The target was a YCII-related domain-containing protein from Actinomycetes.

Target sequence: MALFAVIWSYTTEASVKEAAHAEHLIFVKDAAARGVLQEAGAWADGAGALLVFQAVSEDALRSLLAEDPYVKQGVVVEQHIYQWNPVIGPLVGI

Starting nanobody (VHH), numbered sequentially along the chain: EVQLVESGGGLVQAGGSLRLSCAASGFTGGIYVSTWYRQAPGKEREWVAAIISSGNTYYADSVKGRFTISRDNSKNTVYLQMNSLKPEDTAVYYCNVKIWITRSTWRAYWGQGTQVTVSS

The predicted pose of the binder on its target:
């Protein structure tokens, strides 16, 4: 298992985001309940988000993220993935 | 530079069929997720169908059972087969293709749109 930081940039089209929001919440709540999604939050200006995932590989994470309504329905317009090694805080060693 | 070329739109009578194509070029990474959208005059853009990297497909309720999204990875092309067309399917159809620009980053690209008009 490894930890990954995922950085999203959102579309500026509010209607696209609004249309996908309810399905996205179902997706991320399910991922959080399974322990796959560890943290998620939008930037203060709402233009994107930071998400922290636990997955067996980057490929497994890519496959999961492709199913997120925010990815499928075009809310996310750019995505960055970084494997992440926390050294301080509650996620160390998980 | 990434280029998306949509084709296959046109005028068709209700009950008819059309097949839309979106050919992507100008990149070395793979296609991650492809999506079709549509926008009718005076309405908000709505998503229609998606095909993800696993090959799984997803559809808006309004098109389920009538439309089929597919892809040909050897041609970097995504298709939308539209059957049993209705006047309410009249819209400009856009493809949106998410393309890996590095090992860790994909970016979404939009086509210019192709008009579909369904006469009653």
């Amino acid at each position: 298992m490894a930890l990954f930081a995922v950085i999203w940039s959102y579309t500026t089209e509010a209607s696209v985001k609004e249309a996908a929001h309810a399905e996205h919440l179902i997706f991320v709540k399910d991922a959080a309940a399974r322990g796959v999604l560890q943290e998620a939050g939008a930037w203060a200006d709402g233009a994107g988000a930071l998400l922290v995932f636990q997955a067996v590989s980057e490929d497994a994470l890519r496959s999961l993220l492709a199913e997120d309504p925010y990815v499928k329905q075009g809310v996310v317009v750019e995505q960055h993935i970084y494997q992440w090694n926390p050294v301080i805080g509650p996620l160390v060693g998980i | 530079e990434v280029q998306l070329v949509e084709s296959g739109g046109g005028l068709v009578q209700a009950g008819g069929s059309l097949r839309l194509s979106c050919a992507a070029s100008g990149f070395t990474g793979g296609i991650y997720v492809s999506t079709w959208y549509r926008q009718a005059p005076g309405k908000e853009r709505e998503w229609v169908a998606a095909i993800i990297s696993s090959g799984n497909t997803y559809y808006a309720d309004s098109v389920k059972g009538r439309f089929t999204i597919s892809r040909d990875n050897s041609k970097n092309t995504v298709y939308l087969q539209m059957n049993s067309l209705k006047p309410e399917d009249t819209a400009v159809y856009y493809c949106n293709v998410k393309i890996w620009i590095t090992r860790s980053t994909w970016r979404a690209y939009w086509g210019q749109g192709t008009q579909v008009t369904v006469s009653s």

Every structure and binding outcome here came from computation, and none was measured.

## Trial 1: Y32M

The Y32M variant showed reduced predicted binding to the target. The substitution replaced the aromatic ring and hydroxyl of the binder's Tyr32, in CDR1, with a flexible thioether. Neither the starting design nor the variant could be placed reliably on the target, so contacts could not explain the decline. The starting design remained the running best.

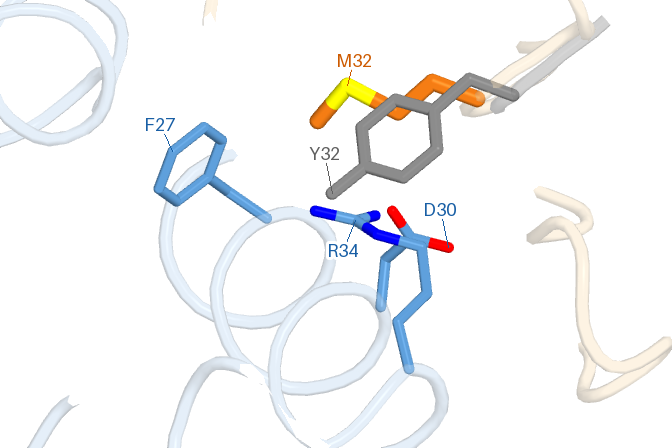
Y32M near target Phe27, Asp30 and Arg34, with the old binder laid onto the new pose (old side chain gray, new one orange, target residues blue). The close-ups each come from a single predicted structure, whose polar contacts are dashed; the description keeps to bonds found in a majority of the models.

## Trial 2: A108Y

Predicted binding with A108Y worsened. In the binder's CDR3, the methyl group of Ala108 gave way to a large phenolic ring. The pose was uncertain both before and after, which left no dependable account of what the added bulk met. Ala108 was retained.

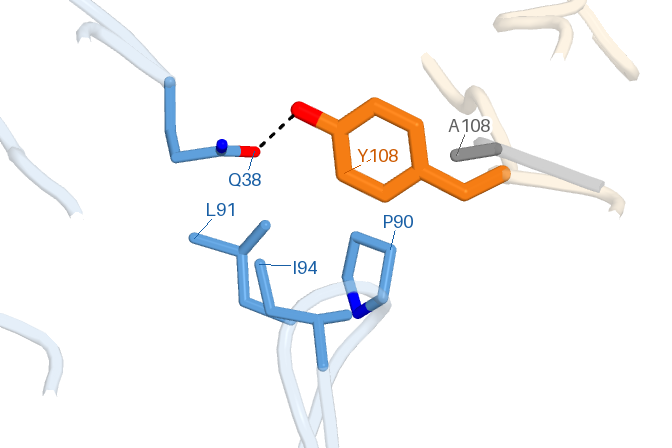
A108Y near target Gln38, Pro90, Leu91 and Ile94, with the old binder laid onto the new pose.

## Trial 3: R103Q

Next came R103Q, which was predicted to hurt binding. It removed a positive charge from the binder's CDR3 while keeping a polar side chain. Again neither design docked convincingly, so the loss could not be traced to a partner on the target, and the substitution was dropped.

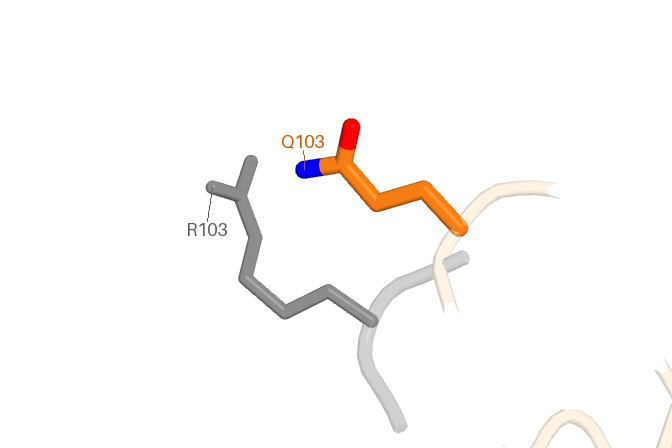
R103Q, with the old binder laid onto the new pose and no target residue close enough to be drawn.

## Trial 4: S104F

The S104F variant showed weaker computed binding than the running best. A small hydroxyl-bearing side chain in CDR3 became a bulky hydrophobic ring. With no trustworthy placement for either design, the cause stayed unresolved, and the binder kept Ser104.

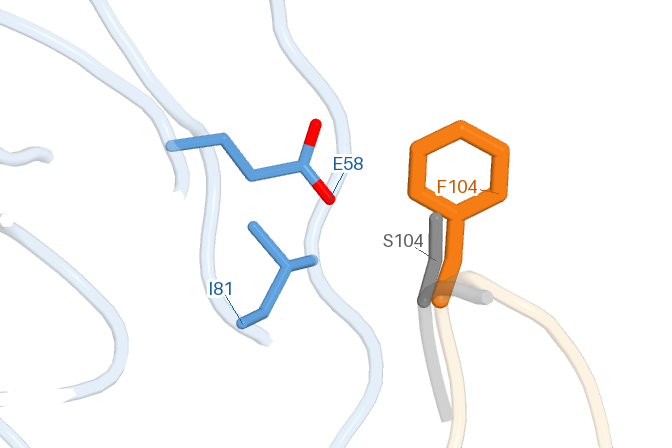
S104F with target Glu58 and Ile81.

## Trial 5: A108K

Modelled binding with A108K declined. Lysine put a long, positively charged chain at the CDR3 position where tyrosine had also fared worse. A preference for a small residue would fit both results, although the poses were too uncertain to support that inference with contacts. The starting design was still the running best.

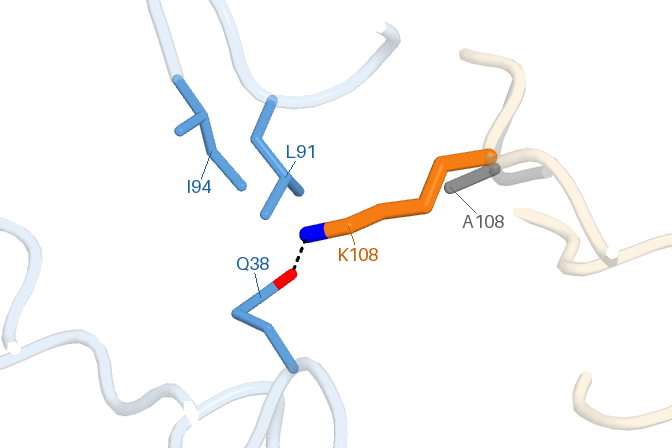
A108K near target Gln38, Leu91 and Ile94, with the old binder laid onto the new pose.

## Trial 6: T35I

The next substitution, T35I, was predicted to help binding. Where the Thr35 design had no reliable placement, the variant settled into a defined pose, with Ile35, at the end of CDR1, resting against target Lys72 and Gln73.

Isoleucine keeps the branched shape of threonine but exchanges its hydroxyl for a larger hydrocarbon group. Lysine and glutamine have polar tips, yet their methylene stems offer nonpolar surface, and isoleucine probably suited that surface better. T35I was carried forward as the running best.

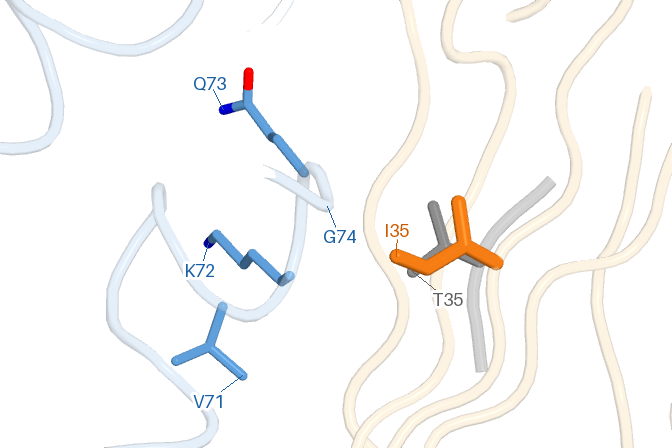
T35I with target Val71, Lys72, Gln73 and Gly74.

## Trial 7: V33T

The V33T variant showed reduced predicted binding. The binder's Val33, in CDR1, had only grazed target Ala66, Val71 and Lys72, and threonine kept faint contact with Ala66 and Val71 alone. Binder Ile52 gained packing against target Lys72, but that did not make up the difference. Since valine and threonine are similar in shape, the likely cost was a hydroxyl placed beside nonpolar surface without a hydrogen-bond partner. Val33 stayed.

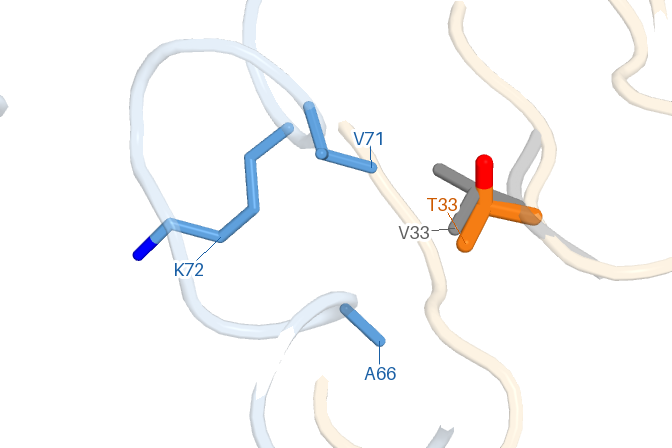
V33T with target Ala66, Val71 and Lys72.

## Trial 8: Y32F

Predicted binding with Y32F worsened sharply. In the running best, Tyr32 of CDR1 lay against target Arg62 and Ala66 and hydrogen-bonded to their backbone. With phenylalanine, the binder could no longer be placed with confidence.

The two side chains differ only by a hydroxyl, so its bonds to the backbone of this target helix appeared to anchor the pose. Methionine, which had fared worse in the starting design, lacks that group too. Tyr32 was retained.

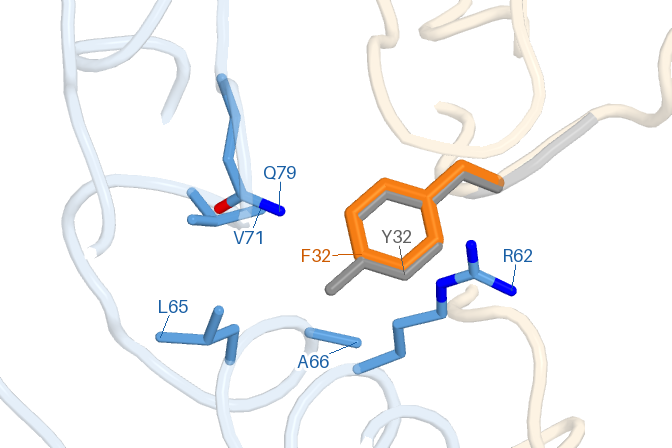
Y32F with target Arg62, Leu65, Ala66, Val71 and Gln79.

## Trial 9: T105F

T105F came next, and it improved computed binding. The binder's Thr105, in CDR3, had both touched and hydrogen-bonded to target His80. Phenylalanine gave up the hydrogen bond but stayed against His80 and extended its packing to target Glu78.

Residues two apart on a strand point toward the same face, so Glu78 and His80 could form a shelf for a broad ring. Covering that shelf apparently outweighed the lost polar bond. The running best became T35I+T105F.

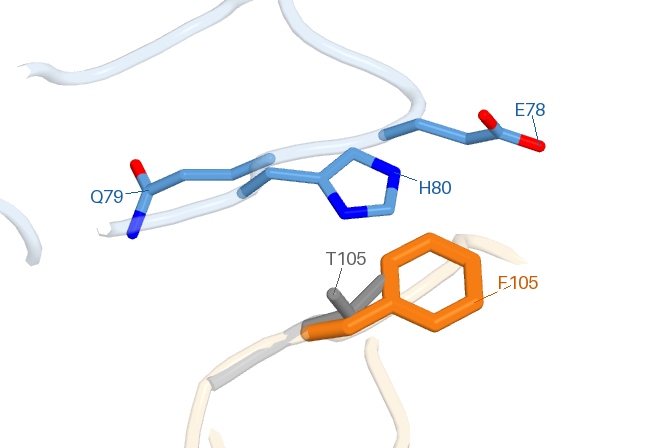
T105F with target Glu78, Gln79 and His80.

## Trial 10: S104I

The S104I variant showed greatly reduced predicted binding. Ser104, in CDR3, had formed a main-chain hydrogen bond with the backbone of target Ile81, whereas the isoleucine variant had no dependable pose. Isoleucine can make the same backbone bond in principle, so that contact alone did not explain the loss. One possibility was that a bulky hydrophobic group, branching right beside the main chain, crowded the spot where the backbones met. The substitution was discarded.

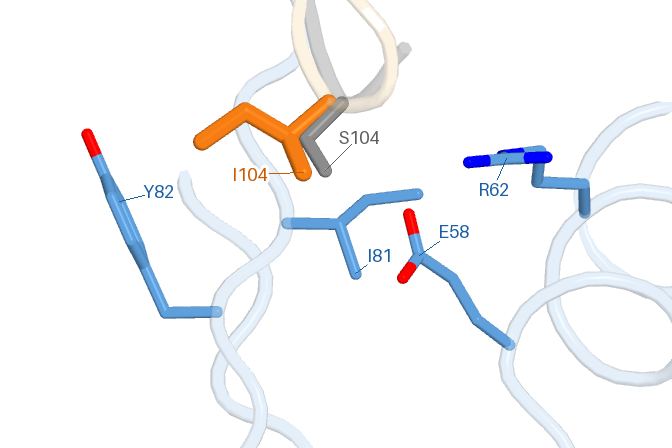
S104I with target Glu58, Arg62, Ile81 and Tyr82.

## Trial 11: S54D

Modelled binding with S54D fell steeply. The binder's Ser54, in CDR2, had made only glancing contact with target Glu67, and the aspartate variant lost its defined placement altogether. Repulsion between neighboring carboxylates was a plausible cause: a position that contributes little contact can still be sensitive to charge. Ser54 was kept.

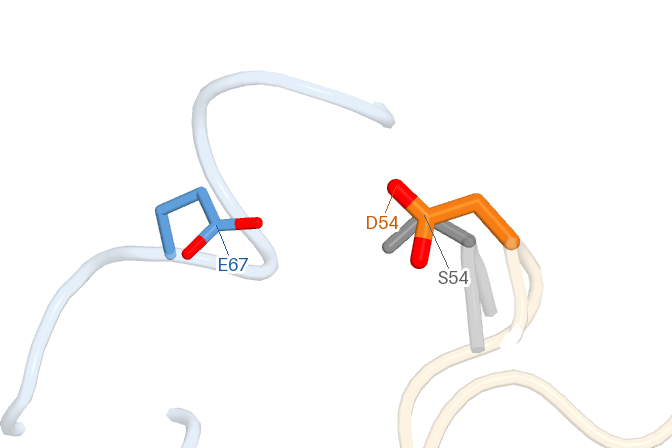
S54D with target Glu67.

## Trial 12: S104P

Next was S104P, which was predicted to hurt binding badly. Serine at this CDR3 position had paired its backbone with that of target Ile81, and with proline no reliable complex emerged. Proline lacks an amide hydrogen and restricts the main-chain angles, either of which could have disrupted the pairing. The running best remained T35I+T105F.

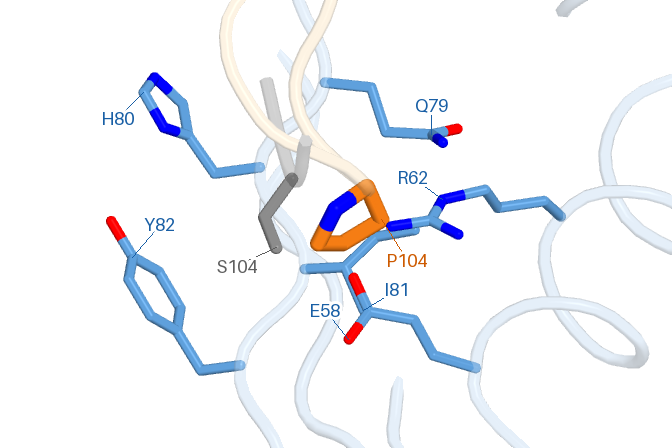
S104P laid onto the earlier design's pose, with target Glu58, Arg62, Gln79, His80, Ile81 and Tyr82.

## Trial 13: V33I

The V33I variant showed weaker predicted binding. Valine's light contacts with target Ala66, Val71 and Lys72 were replaced by firmer packing on Ala66 alone, while binder Ser104 gained packing against target Ile81. These contacts did not readily explain the decline. Taken with V33T, the result suggested that this CDR1 site preferred both the size and the nonpolar character of valine, which was retained.

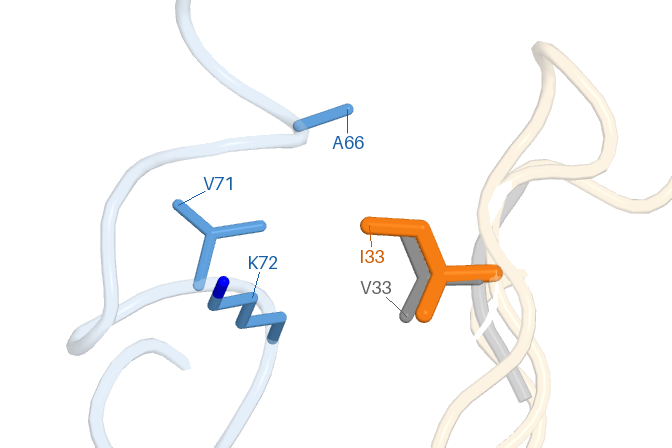
V33I with target Ala66, Val71 and Lys72.

## Trial 14: K98Q

Predicted binding with K98Q improved greatly. Lys98, near the base of the binder's CDR3, had leaned on target Val71, and glutamine instead hydrogen-bonded to that residue's backbone. The interface also shifted elsewhere. Binder Tyr37 and Ser104 gained packing against target Val16 and Ile81, respectively, while binder Glu44 lost its hydrogen bond to target Ser15 and binder Trp106 lost its packing against target Glu78.

A charged amine is costly to withdraw from water beside a hydrophobic residue such as valine. The neutral amide probably eased that cost while satisfying a target backbone group, although the accompanying shifts may have contributed. The running best became T35I+K98Q+T105F.

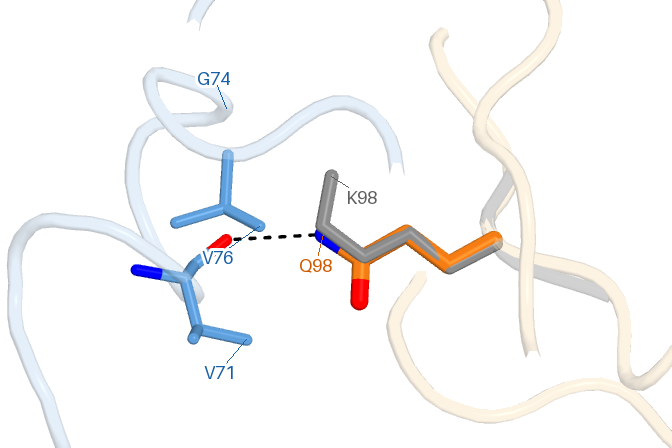
K98Q with target Val71, Gly74 and Val76.

## Trial 15: R103K

R103K followed, and it left computed binding about the same. Arg103, in CDR3, had hydrogen-bonded through its own backbone to target Arg62, whereas lysine only brushed target Glu58 and Arg62. That bond seemed to matter little, at least while the position kept a long, positively charged side chain. The running best kept Arg103.

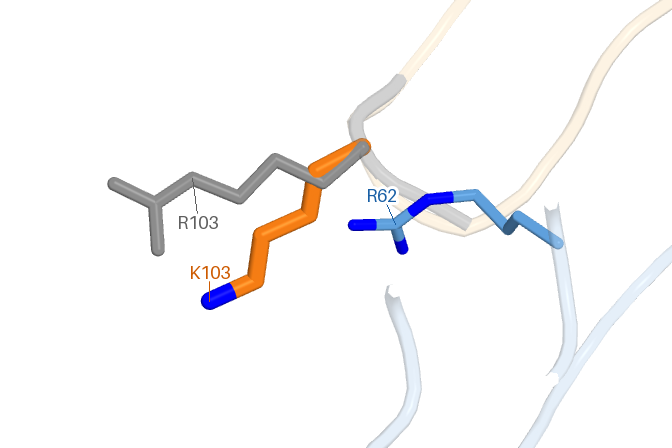
R103K with target Arg62.

## Trial 16: Y58Q

The Y58Q variant showed essentially unchanged predicted binding. The binder's Tyr58, in CDR2, had hydrogen-bonded to target Glu67 and lain against target Lys72. Glutamine replaced those contacts with a hydrogen bond to Lys72, and binder Tyr37 lost its packing against target Val16. The new polar contact may have roughly offset the losses. The substitution was not carried forward.

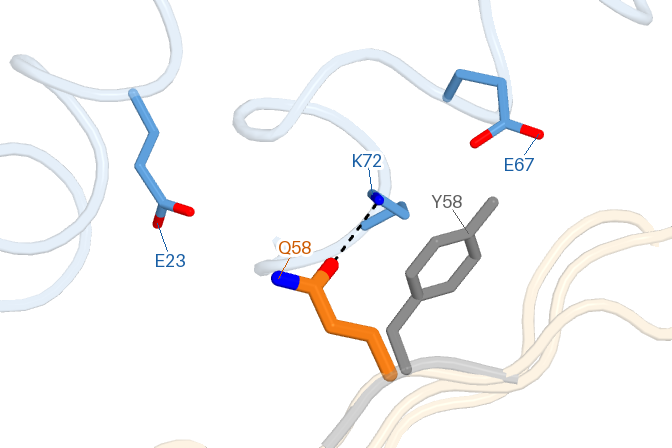
Y58Q with target Glu23, Glu67 and Lys72.

## Trial 17: S104H

Modelled binding with S104H held about level. In the running best, Ser104 of CDR3 hydrogen-bonded to target Glu58, paired with the backbone of target Ile81 and packed against that residue. Histidine preserved the hydrogen bonds but lost the packing, while binder Trp106 regained contact with target Glu78. A larger polar residue evidently could fit with the backbone pairing intact, but it brought no advantage, and serine stayed.

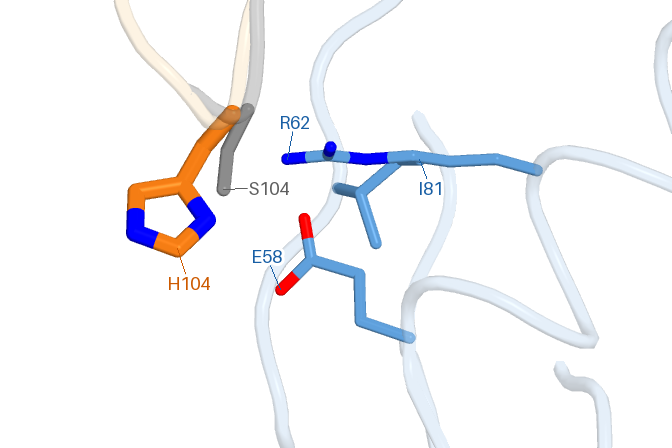
S104H with target Glu58, Arg62 and Ile81.

## Trial 18: S104Q

Then came S104Q, which made little difference to predicted binding. Glutamine lost serine's hydrogen bond to target Glu58, kept the backbone bond with target Ile81, and packed against both Ile81 and Tyr82. Binder Trp106 again picked up contact with target Glu78.

The contact shared by serine, histidine and glutamine was the backbone pairing, which suggested that it mattered more than the Glu58 bond. Phenylalanine, isoleucine and proline had been tried in earlier designs without K98Q, so their poorer results were not a strict comparison. The running best was unchanged.

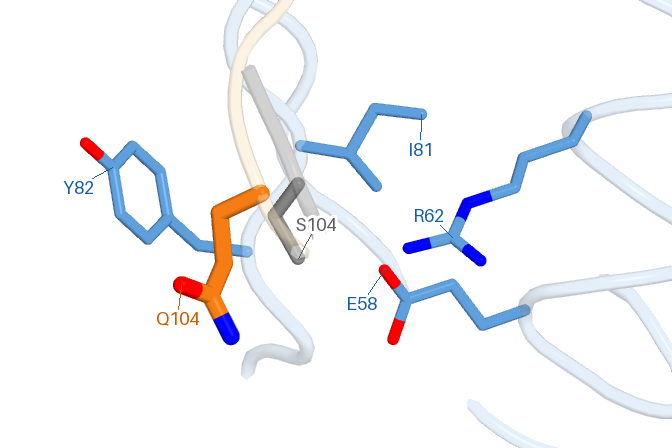
S104Q with target Glu58, Arg62, Ile81 and Tyr82.

## Trial 19: Y58F

The Y58F variant showed about the same predicted binding as the running best. Removing the hydroxyl from this CDR2 residue eliminated the hydrogen bond to target Glu67, while the ring stayed against target Lys72. As with Y58Q, the Glu67 bond appeared dispensable when some contact with Lys72 remained. The same chemical change had been very costly at binder Tyr32, perhaps because that hydroxyl engaged a fixed backbone and this one a mobile side chain. Tyr58 was retained.

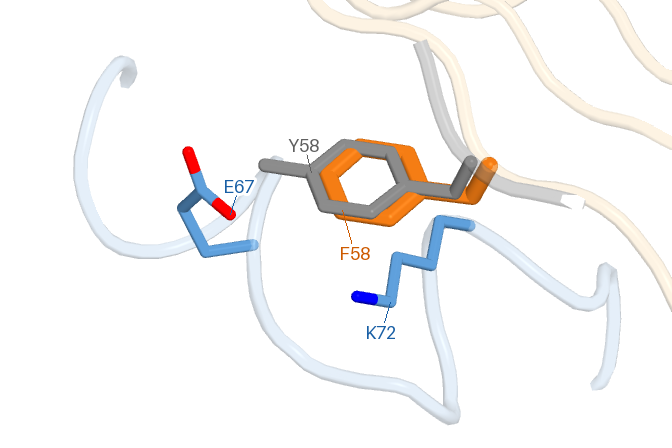
Y58F with target Glu67 and Lys72.

## The overall best design

The best design was T35I+K98Q+T105F. Its predicted binding was far better than that of the starting nanobody, and its interface was modelled with confidence.

Final sequence: EVQLVESGGGLVQAGGSLRLSCAASGFTGGIYVSIWYRQAPGKEREWVAAIISSGNTYYADSVKGRFTISRDNSKNTVYLQMNSLKPEDTAVYYCNVQIWITRSFWRAYWGQGTQVTVSS

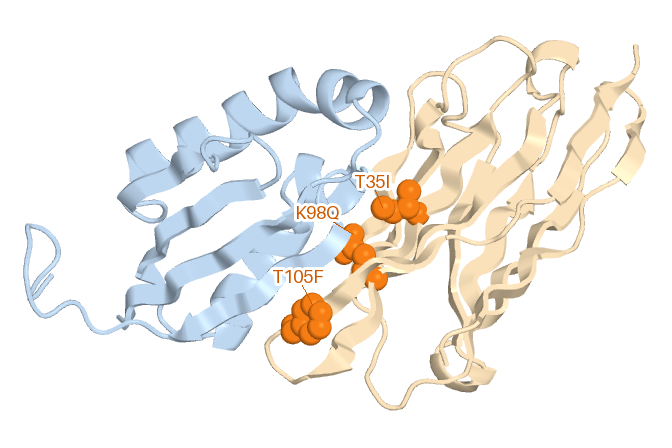
The whole final complex, with the target pale blue, the binder pale orange and the side chains that differ from the start shown as orange spheres.

## What this target wants from a binder

Along the target's helical stretch from Arg62 to Gln73, the predictions favored nonpolar packing combined with neutral side chains that hydrogen-bonded to the backbone. On the binder, this meant tyrosine with its hydroxyl at position 32, a compact valine at 33, a hydrophobic isoleucine at 35 and an uncharged glutamine at 98. Binder Tyr37 and Trp47 also bonded to the backbone of target Gln73 and Lys72, respectively, and binder Arg45 formed a salt bridge with target Glu13, though these framework positions were never varied.

Along the target strand from Val77 to Ile81, the favored design paired its CDR3 backbone through Ser104, Trp106 and Ala108 with target Ile81, Gln79 and Val77. The predictions preferred an aromatic ring at binder position 105, spanning target Glu78 and His80. The hydrophobic packing of binder Trp106 and the salt bridge from binder Arg107 to target Glu78 supported this region in the model but went untested. There was room for lysine at binder position 103, histidine or glutamine at 104, and glutamine or phenylalanine at 58.

The predictions argued most strongly against removing the binder's Tyr32 hydroxyl, putting a negative charge at position 54 near target Glu67, or placing isoleucine or proline at 104. They also disfavored making Val33 larger or more polar. Bulky residues at 108, glutamine at 103 and phenylalanine at 104 looked unfavorable too, on the weaker evidence of designs with uncertain poses.